**Interviewer:** An arginine sits on a strand near a phenylalanine, placing a positive charge beside a hydrophobic patch. That site belongs to our target, a CHRD domain-containing protein from Bosea, and the design is a 69-residue helical minibinder.

The target sequence is: MAKALTATALLALVQPTSAEQDTGNDETGFLSSLEGRFSGNGTLQNAGGSSRSLKCQFNGDQEGPRLSLDGSCTAAAIFSATIKIDLRHDPKSGRYAGTFRESTGTVANLSGTRQGQRLTLAFNETAESVRPNPPATLTISRQQGEVALTLRGSPPGKGQNLDLSLREN

The starting binder is: SSEEKKEIKLYMKYLEAEAKLIVKEIKIAQEFLEKNPNSPKAKIVKKALKQLRDEYKKAMDLYKKLKKL

What are your answers based on?

**Designer:** Every structure and every effect on binding is a computational judgment from a predicted interface, with nothing measured.

**Interviewer:** On binder helix 1, Ile28 rests against the target's Phe79. How does p.Ile28Met fare against the starting binder, our working design?

**Designer:** About equally, by prediction, so it is not kept. Methionine still meets Phe79, which suggests that a flexible hydrophobic chain can do the same job. Elsewhere, binder Lys13 loses touch with the target's Pro132.

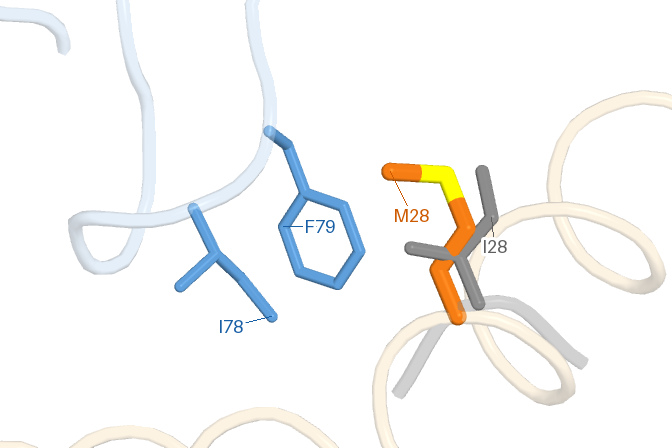
The p.Ile28Met substitution beside Ile78 and Phe79, with the old side chain gray, the new one orange and target residues blue. The close-ups each come from a single predicted structure, whose polar contacts are dashed; the discussion ignores those that don't recur across predictions.

**Interviewer:** Ala17, also on helix 1, lies against the target's Pro132. Does p.Ala17Val hurt or help?

**Designer:** Neither, in the model, so alanine stays. Valine only grazes the target loop at Val130, Arg131 and Pro132. Nearby binder residues gain some contacts and lose others, perhaps leaving no net benefit.

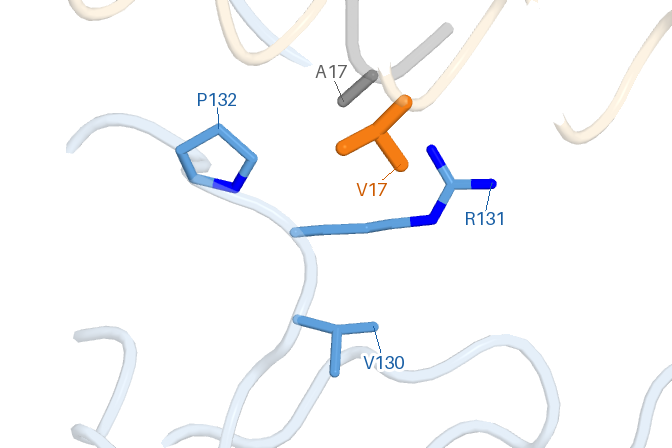
The p.Ala17Val substitution with target Val130, Arg131 and Pro132.

**Interviewer:** On binder helix 2, Glu55 touches the target's Ser50 and forms a salt bridge with its Arg52. Can p.Glu55Leu out-bind the working design?

**Designer:** No, it is predicted to fall short. Leucine keeps the Ser50 contact but cannot pair with arginine, the likely cost. Binder Glu18 also loses its hydrogen bond to the backbone of target Ala47.

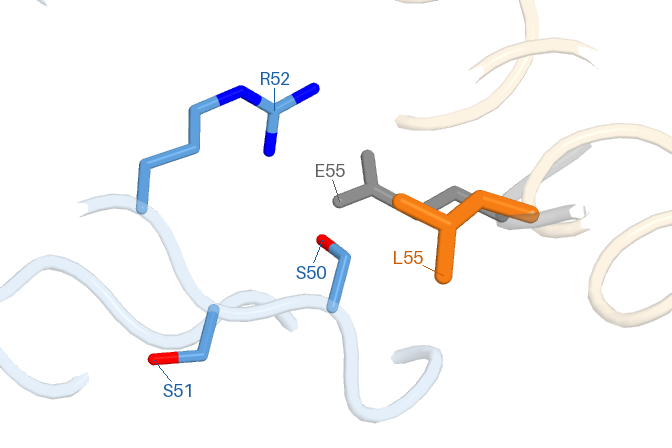
The p.Glu55Leu substitution with target Ser50, Ser51 and Arg52.

**Interviewer:** Before I order p.Ile28Val, which shortens a side chain touching the target's Phe79, does it hurt binding?

**Designer:** No, it is computed to be essentially neutral, and isoleucine stays. Valine reaches Phe79 too, so this position seems to accept hydrophobic residues of several sizes.

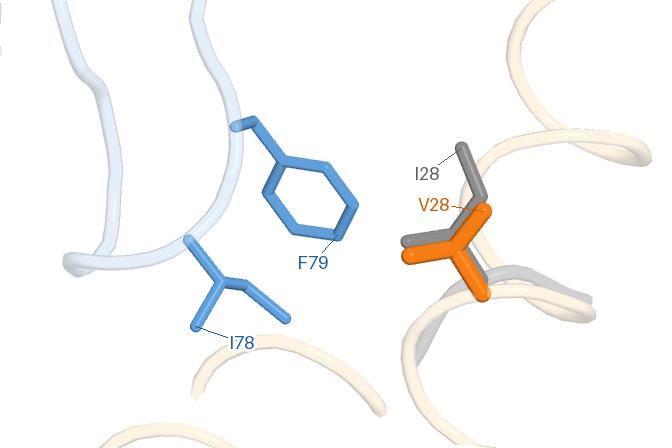
The p.Ile28Val substitution with target Ile78 and Phe79.

**Interviewer:** Glu25 on helix 1 makes a salt bridge with the target's Arg52 and leans on its Phe79. How does p.Glu25Gln fare?

**Designer:** Worse, by prediction. Glutamine still touches Phe79, but offers Arg52 a hydrogen bond without an opposing charge, probably a weaker pairing. Contacts also shift farther along the helix, where binder Tyr11 loses its bond to the target backbone.

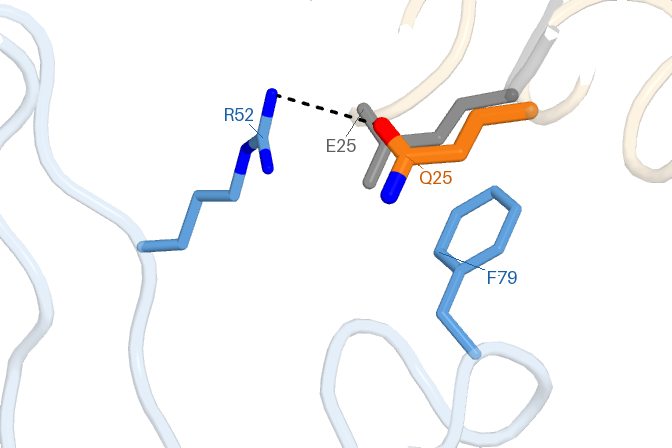
The p.Glu25Gln substitution with target Arg52 and Phe79.

**Interviewer:** Glu18 on helix 1 touches the target's Asn46 and hydrogen-bonds to the backbone of its Ala47 and Gly48. Does p.Glu18Phe hurt or help?

**Designer:** It hurts predicted binding. The ring still meets Asn46, but those hydrogen bonds disappear, as does the one from binder Tyr11. This loop probably wants an acceptor for its backbone NH groups, which phenylalanine's side chain lacks.

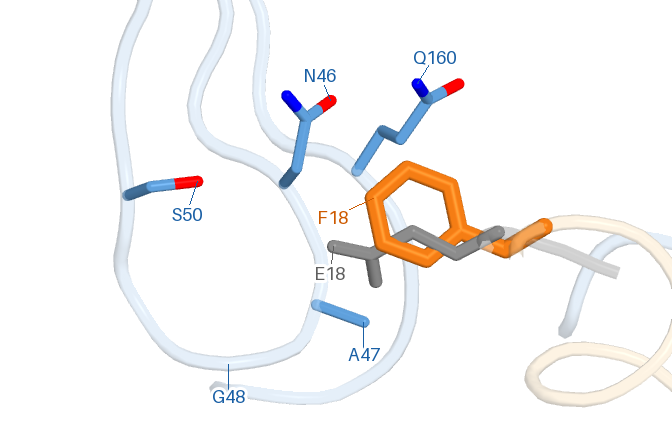
The p.Glu18Phe substitution with target Asn46, Ala47, Gly48, Ser50 and Gln160.

**Interviewer:** Tyr11, early in helix 1, hydrogen-bonds to the backbone of target Ala47 and lies against both that residue and Lys158. Can p.Tyr11Glu out-bind the working design?

**Designer:** No, the prediction is a tie, so tyrosine stays. Glutamate gives up Ala47 and forms a salt bridge with Lys158. One interaction may compensate for the other, or the position may simply contribute little.

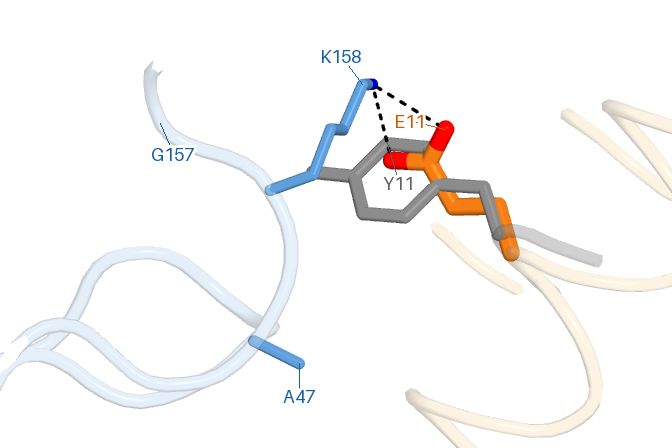
The p.Tyr11Glu substitution with target Ala47, Gly157 and Lys158.

**Interviewer:** The binder's Leu52, on helix 2, sits against the target's Phe79. Before p.Leu52Glu goes on the order sheet, does it hurt?

**Designer:** Yes, modelled binding suffers, although glutamate keeps the Phe79 contact and gains a salt bridge with the target's Arg52. Stripping water from a charge beside that ring may cost more than the bridge repays. Binder Tyr11 also loses its hydrogen bond to the target.

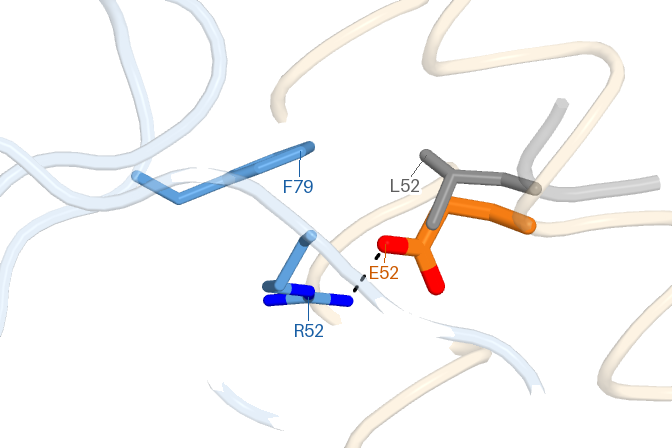
The binder's p.Leu52Glu substitution with target Arg52 and Phe79.

**Interviewer:** Binder Glu25 pairs with the target's Arg52 and touches its Phe79. How does p.Glu25Lys compare with the working design?

**Designer:** It is predicted to fare worse. The modelled placement is too uncertain to read contacts from, though repulsion between lysine and Arg52 is a plausible cause.

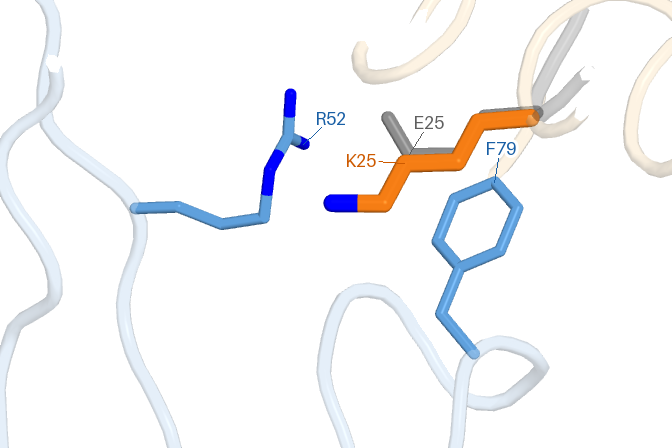
The p.Glu25Lys substitution with target Arg52 and Phe79.

**Interviewer:** Tyr14 on helix 1 lies along the target's Pro132, Asn133 and Pro134. Say whether p.Tyr14Gln hurts or helps.

**Designer:** It helps predicted binding, and this variant becomes the working design. Glutamine touches both prolines but no longer Asn133. A slimmer, more flexible side chain may sit more comfortably against this loop, but the contacts alone do not explain the gain.

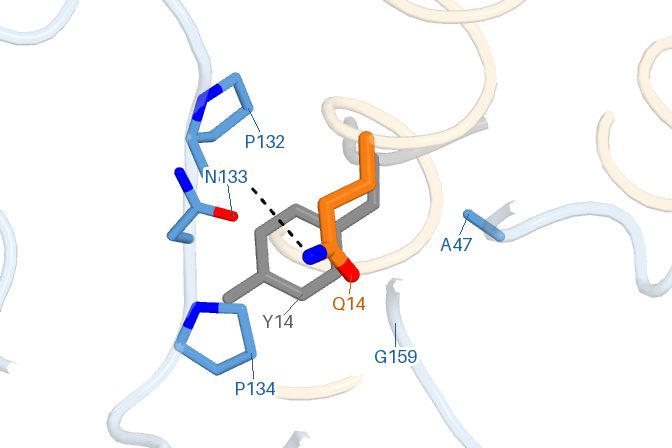
The p.Tyr14Gln substitution with target Ala47, Pro132, Asn133, Pro134 and Gly159.

**Interviewer:** Phe32, late in helix 1, contacts the target's Ile78. Can p.Phe32Tyr out-bind the new working design?

**Designer:** No, they tie in the model, so phenylalanine stays. The ring still rests on Ile78, and the added hydroxyl apparently finds no partner on the target.

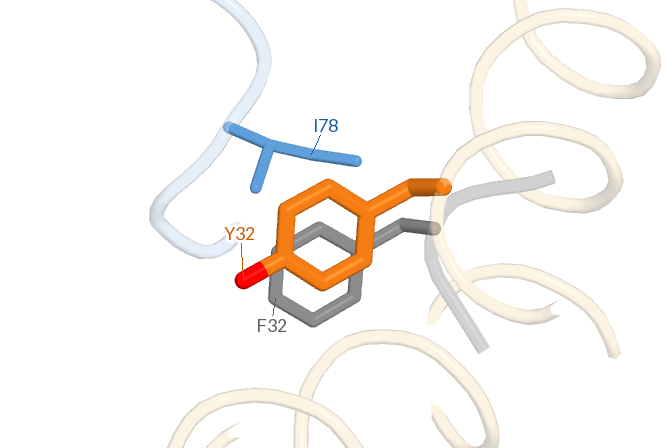
The p.Phe32Tyr substitution with target Ile78.

**Interviewer:** In the working design, Leu10 on helix 1 touches the target's Pro134. If I order p.Leu10Val, does binding suffer?

**Designer:** No, the expected effect is essentially neutral, and leucine is retained. Valine also reaches Pro134, so the smaller hydrophobic group seems sufficient.

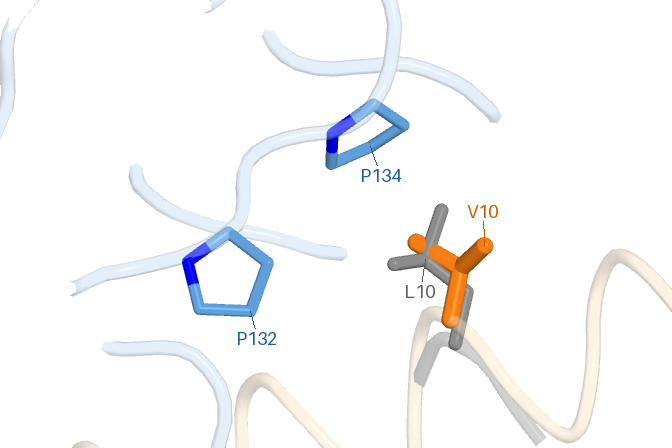
The p.Leu10Val substitution with target Pro132 and Pro134.

**Interviewer:** Binder Glu18 now nestles against the target's Asn46 and Ala47, hydrogen-bonding to Asn46 and to the backbone of Ala47 and Gly48. How does p.Glu18Ile fare?

**Designer:** Far worse, by prediction. Isoleucine touches Asn46 and Ala47 but makes none of those bonds, and binder Leu15 loses contact with Ala47. As with phenylalanine, hydrophobic bulk seems a poor replacement for a group that satisfies the loop's hydrogen-bond donors.

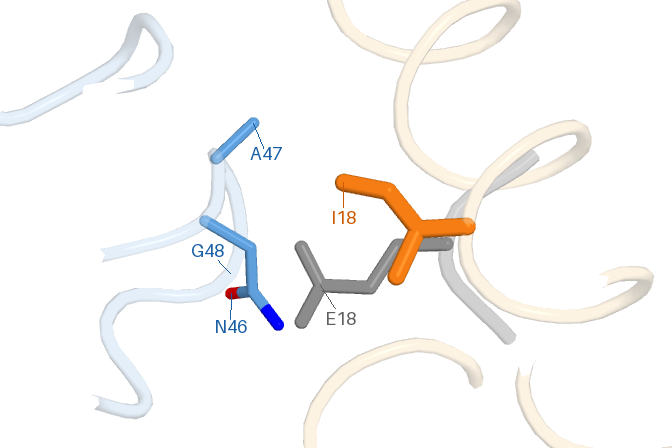
The p.Glu18Ile substitution with target Asn46, Ala47 and Gly48.

**Interviewer:** With p.Glu25Asp, the binder residue meeting the target's Arg52 and Phe79 keeps its charge and is a carbon shorter. Does that hurt or help?

**Designer:** It hurts in the model, even though the salt bridge and Phe79 contact survive. Elsewhere, binder Gln14 slips off target Pro134, and binder Leu15 and Glu18 no longer press against target Ala47. The shorter reach may shift the helix, suggesting that position 25 needs glutamate's length as well as its charge.

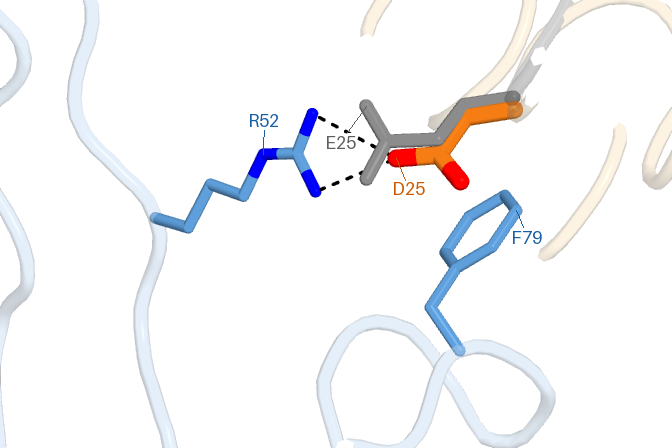
The p.Glu25Asp substitution with target Arg52 and Phe79.

**Interviewer:** Binder Ala17 now only brushes the target's Pro132. Can p.Ala17Phe out-bind the working design?

**Designer:** Yes, by a large predicted margin, so it joins Gln14 in the working design. Phenylalanine lies against the target's Arg131 and Pro132. Binder Glu18 gains a salt bridge with Arg131, while binder Leu10 and Gln14 reach target Asn133 and Ala47, respectively. Aromatic faces suit both proline rings and arginine side chains, and this one probably fills a gap that valine cannot. It may also steady Arg131 for the new bridge.

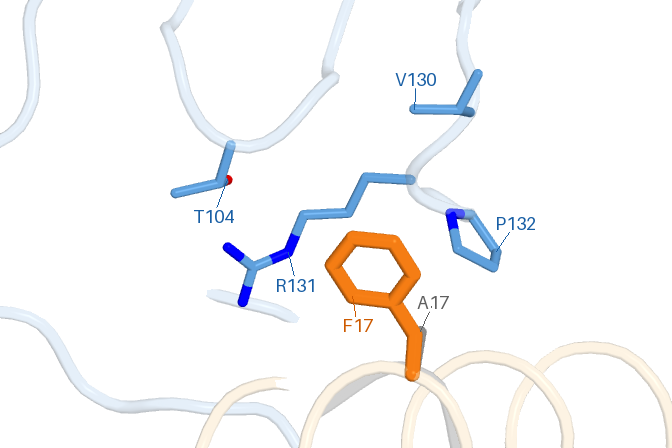
The p.Ala17Phe substitution with target Thr104, Val130, Arg131 and Pro132.

**Interviewer:** Ala29 on helix 1 skims the target's Ile78 and Phe79. Before I order p.Ala29Gly, does it hurt?

**Designer:** No, it is predicted to be about neutral, and alanine stays. Glycine makes the same glancing contacts, so the methyl group probably adds little to the interface.

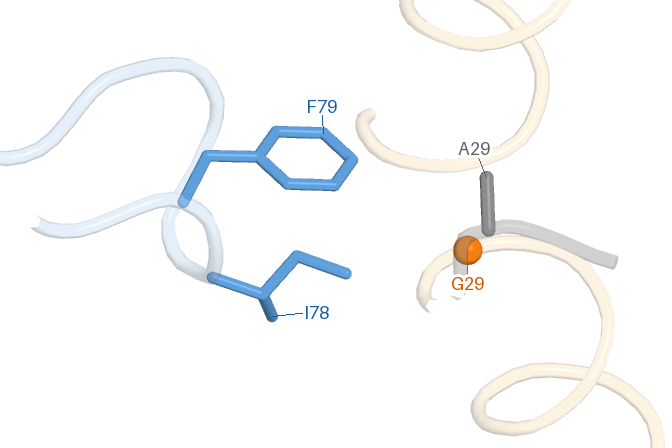
The p.Ala29Gly substitution with target Ile78 and Phe79.

**Interviewer:** Ile44 on helix 2 rests on the target's Ala76. How does p.Ile44Val fare?

**Designer:** About equally in the model, so the working design is unchanged. Valine preserves the contact, and such a small partner may not need the longer branch.

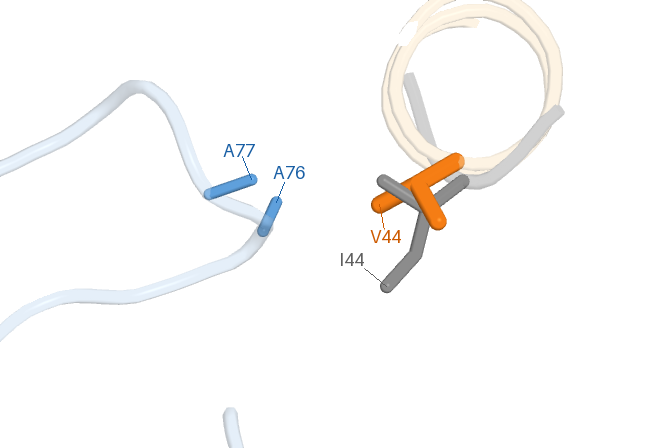
The p.Ile44Val substitution with target Ala76 and Ala77.

**Interviewer:** Binder Tyr11 still touches the target's Ala47 and bonds to its backbone. Does p.Tyr11Gln hurt or help?

**Designer:** Neither, by prediction, and tyrosine remains. Glutamine makes no lasting contact with the target. Together with the glutamate variant, that suggests tyrosine's hydrogen bond is dispensable.

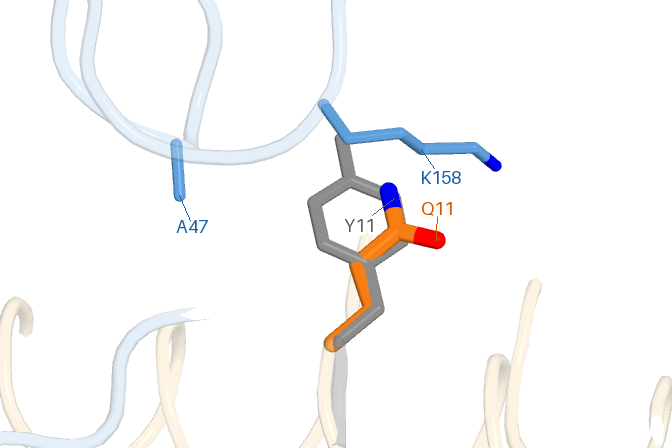
The p.Tyr11Gln substitution with target Ala47 and Lys158.

**Interviewer:** Glu7, near the start of helix 1, just reaches the target's Pro155. Can p.Glu7Asp out-bind the working design?

**Designer:** No, it is a computed tie and is not adopted. Aspartate has no consistent target contact, and the original one is probably too faint to matter.

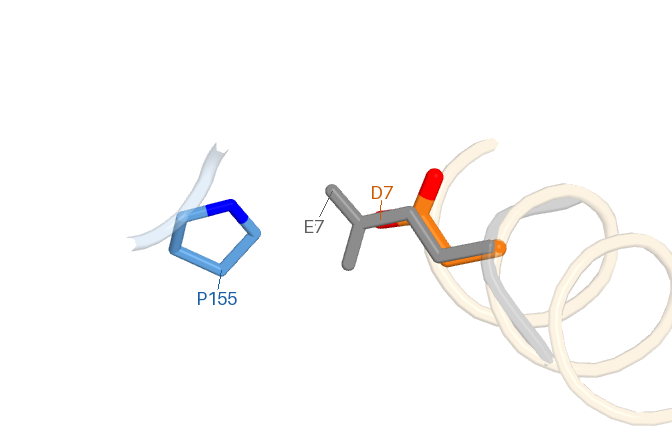
The p.Glu7Asp substitution with target Pro155.

**Interviewer:** Which design comes out best overall?

**Designer:** The one carrying p.Tyr14Gln and p.Ala17Phe. It is predicted to bind far better than the start, with a confidently modelled interface.

Its sequence is: SSEEKKEIKLYMKQLEFEAKLIVKEIKIAQEFLEKNPNSPKAKIVKKALKQLRDEYKKAMDLYKKLKKL

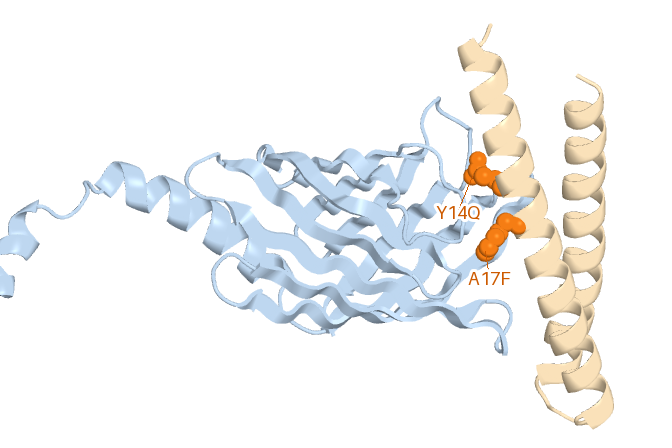
The whole final complex, with the target pale blue, the binder pale orange, and the substituted Gln14 and Phe17 side chains as orange spheres.

**Interviewer:** So what does this target want from a binder?

**Designer:** The predictions favor glutamate at binder position 18, accepting hydrogen bonds from the target's Ala47 and Gly48 backbone and pairing with its Arg131. They also favor glutamates at 25 and 55, facing the target's Arg52. Along the target loop around Pro132, they prefer an aromatic ring at binder position 17 and glutamine over tyrosine at 14.

Around the target's Ala76, Ile78 and Phe79, the favored design presents hydrophobic side chains, including those at binder positions 28, 32, 44 and 52. Conservative substitutions at 28, 32 and 44 make little predicted difference, as do those tried at 7, 10, 11 and 29.

The predictions argue against hydrophobic replacements at 18 or 55, against neutralizing, reversing or shortening the acidic side chain at 25, and against putting an acid in place of binder Leu52, even when it gains a salt bridge.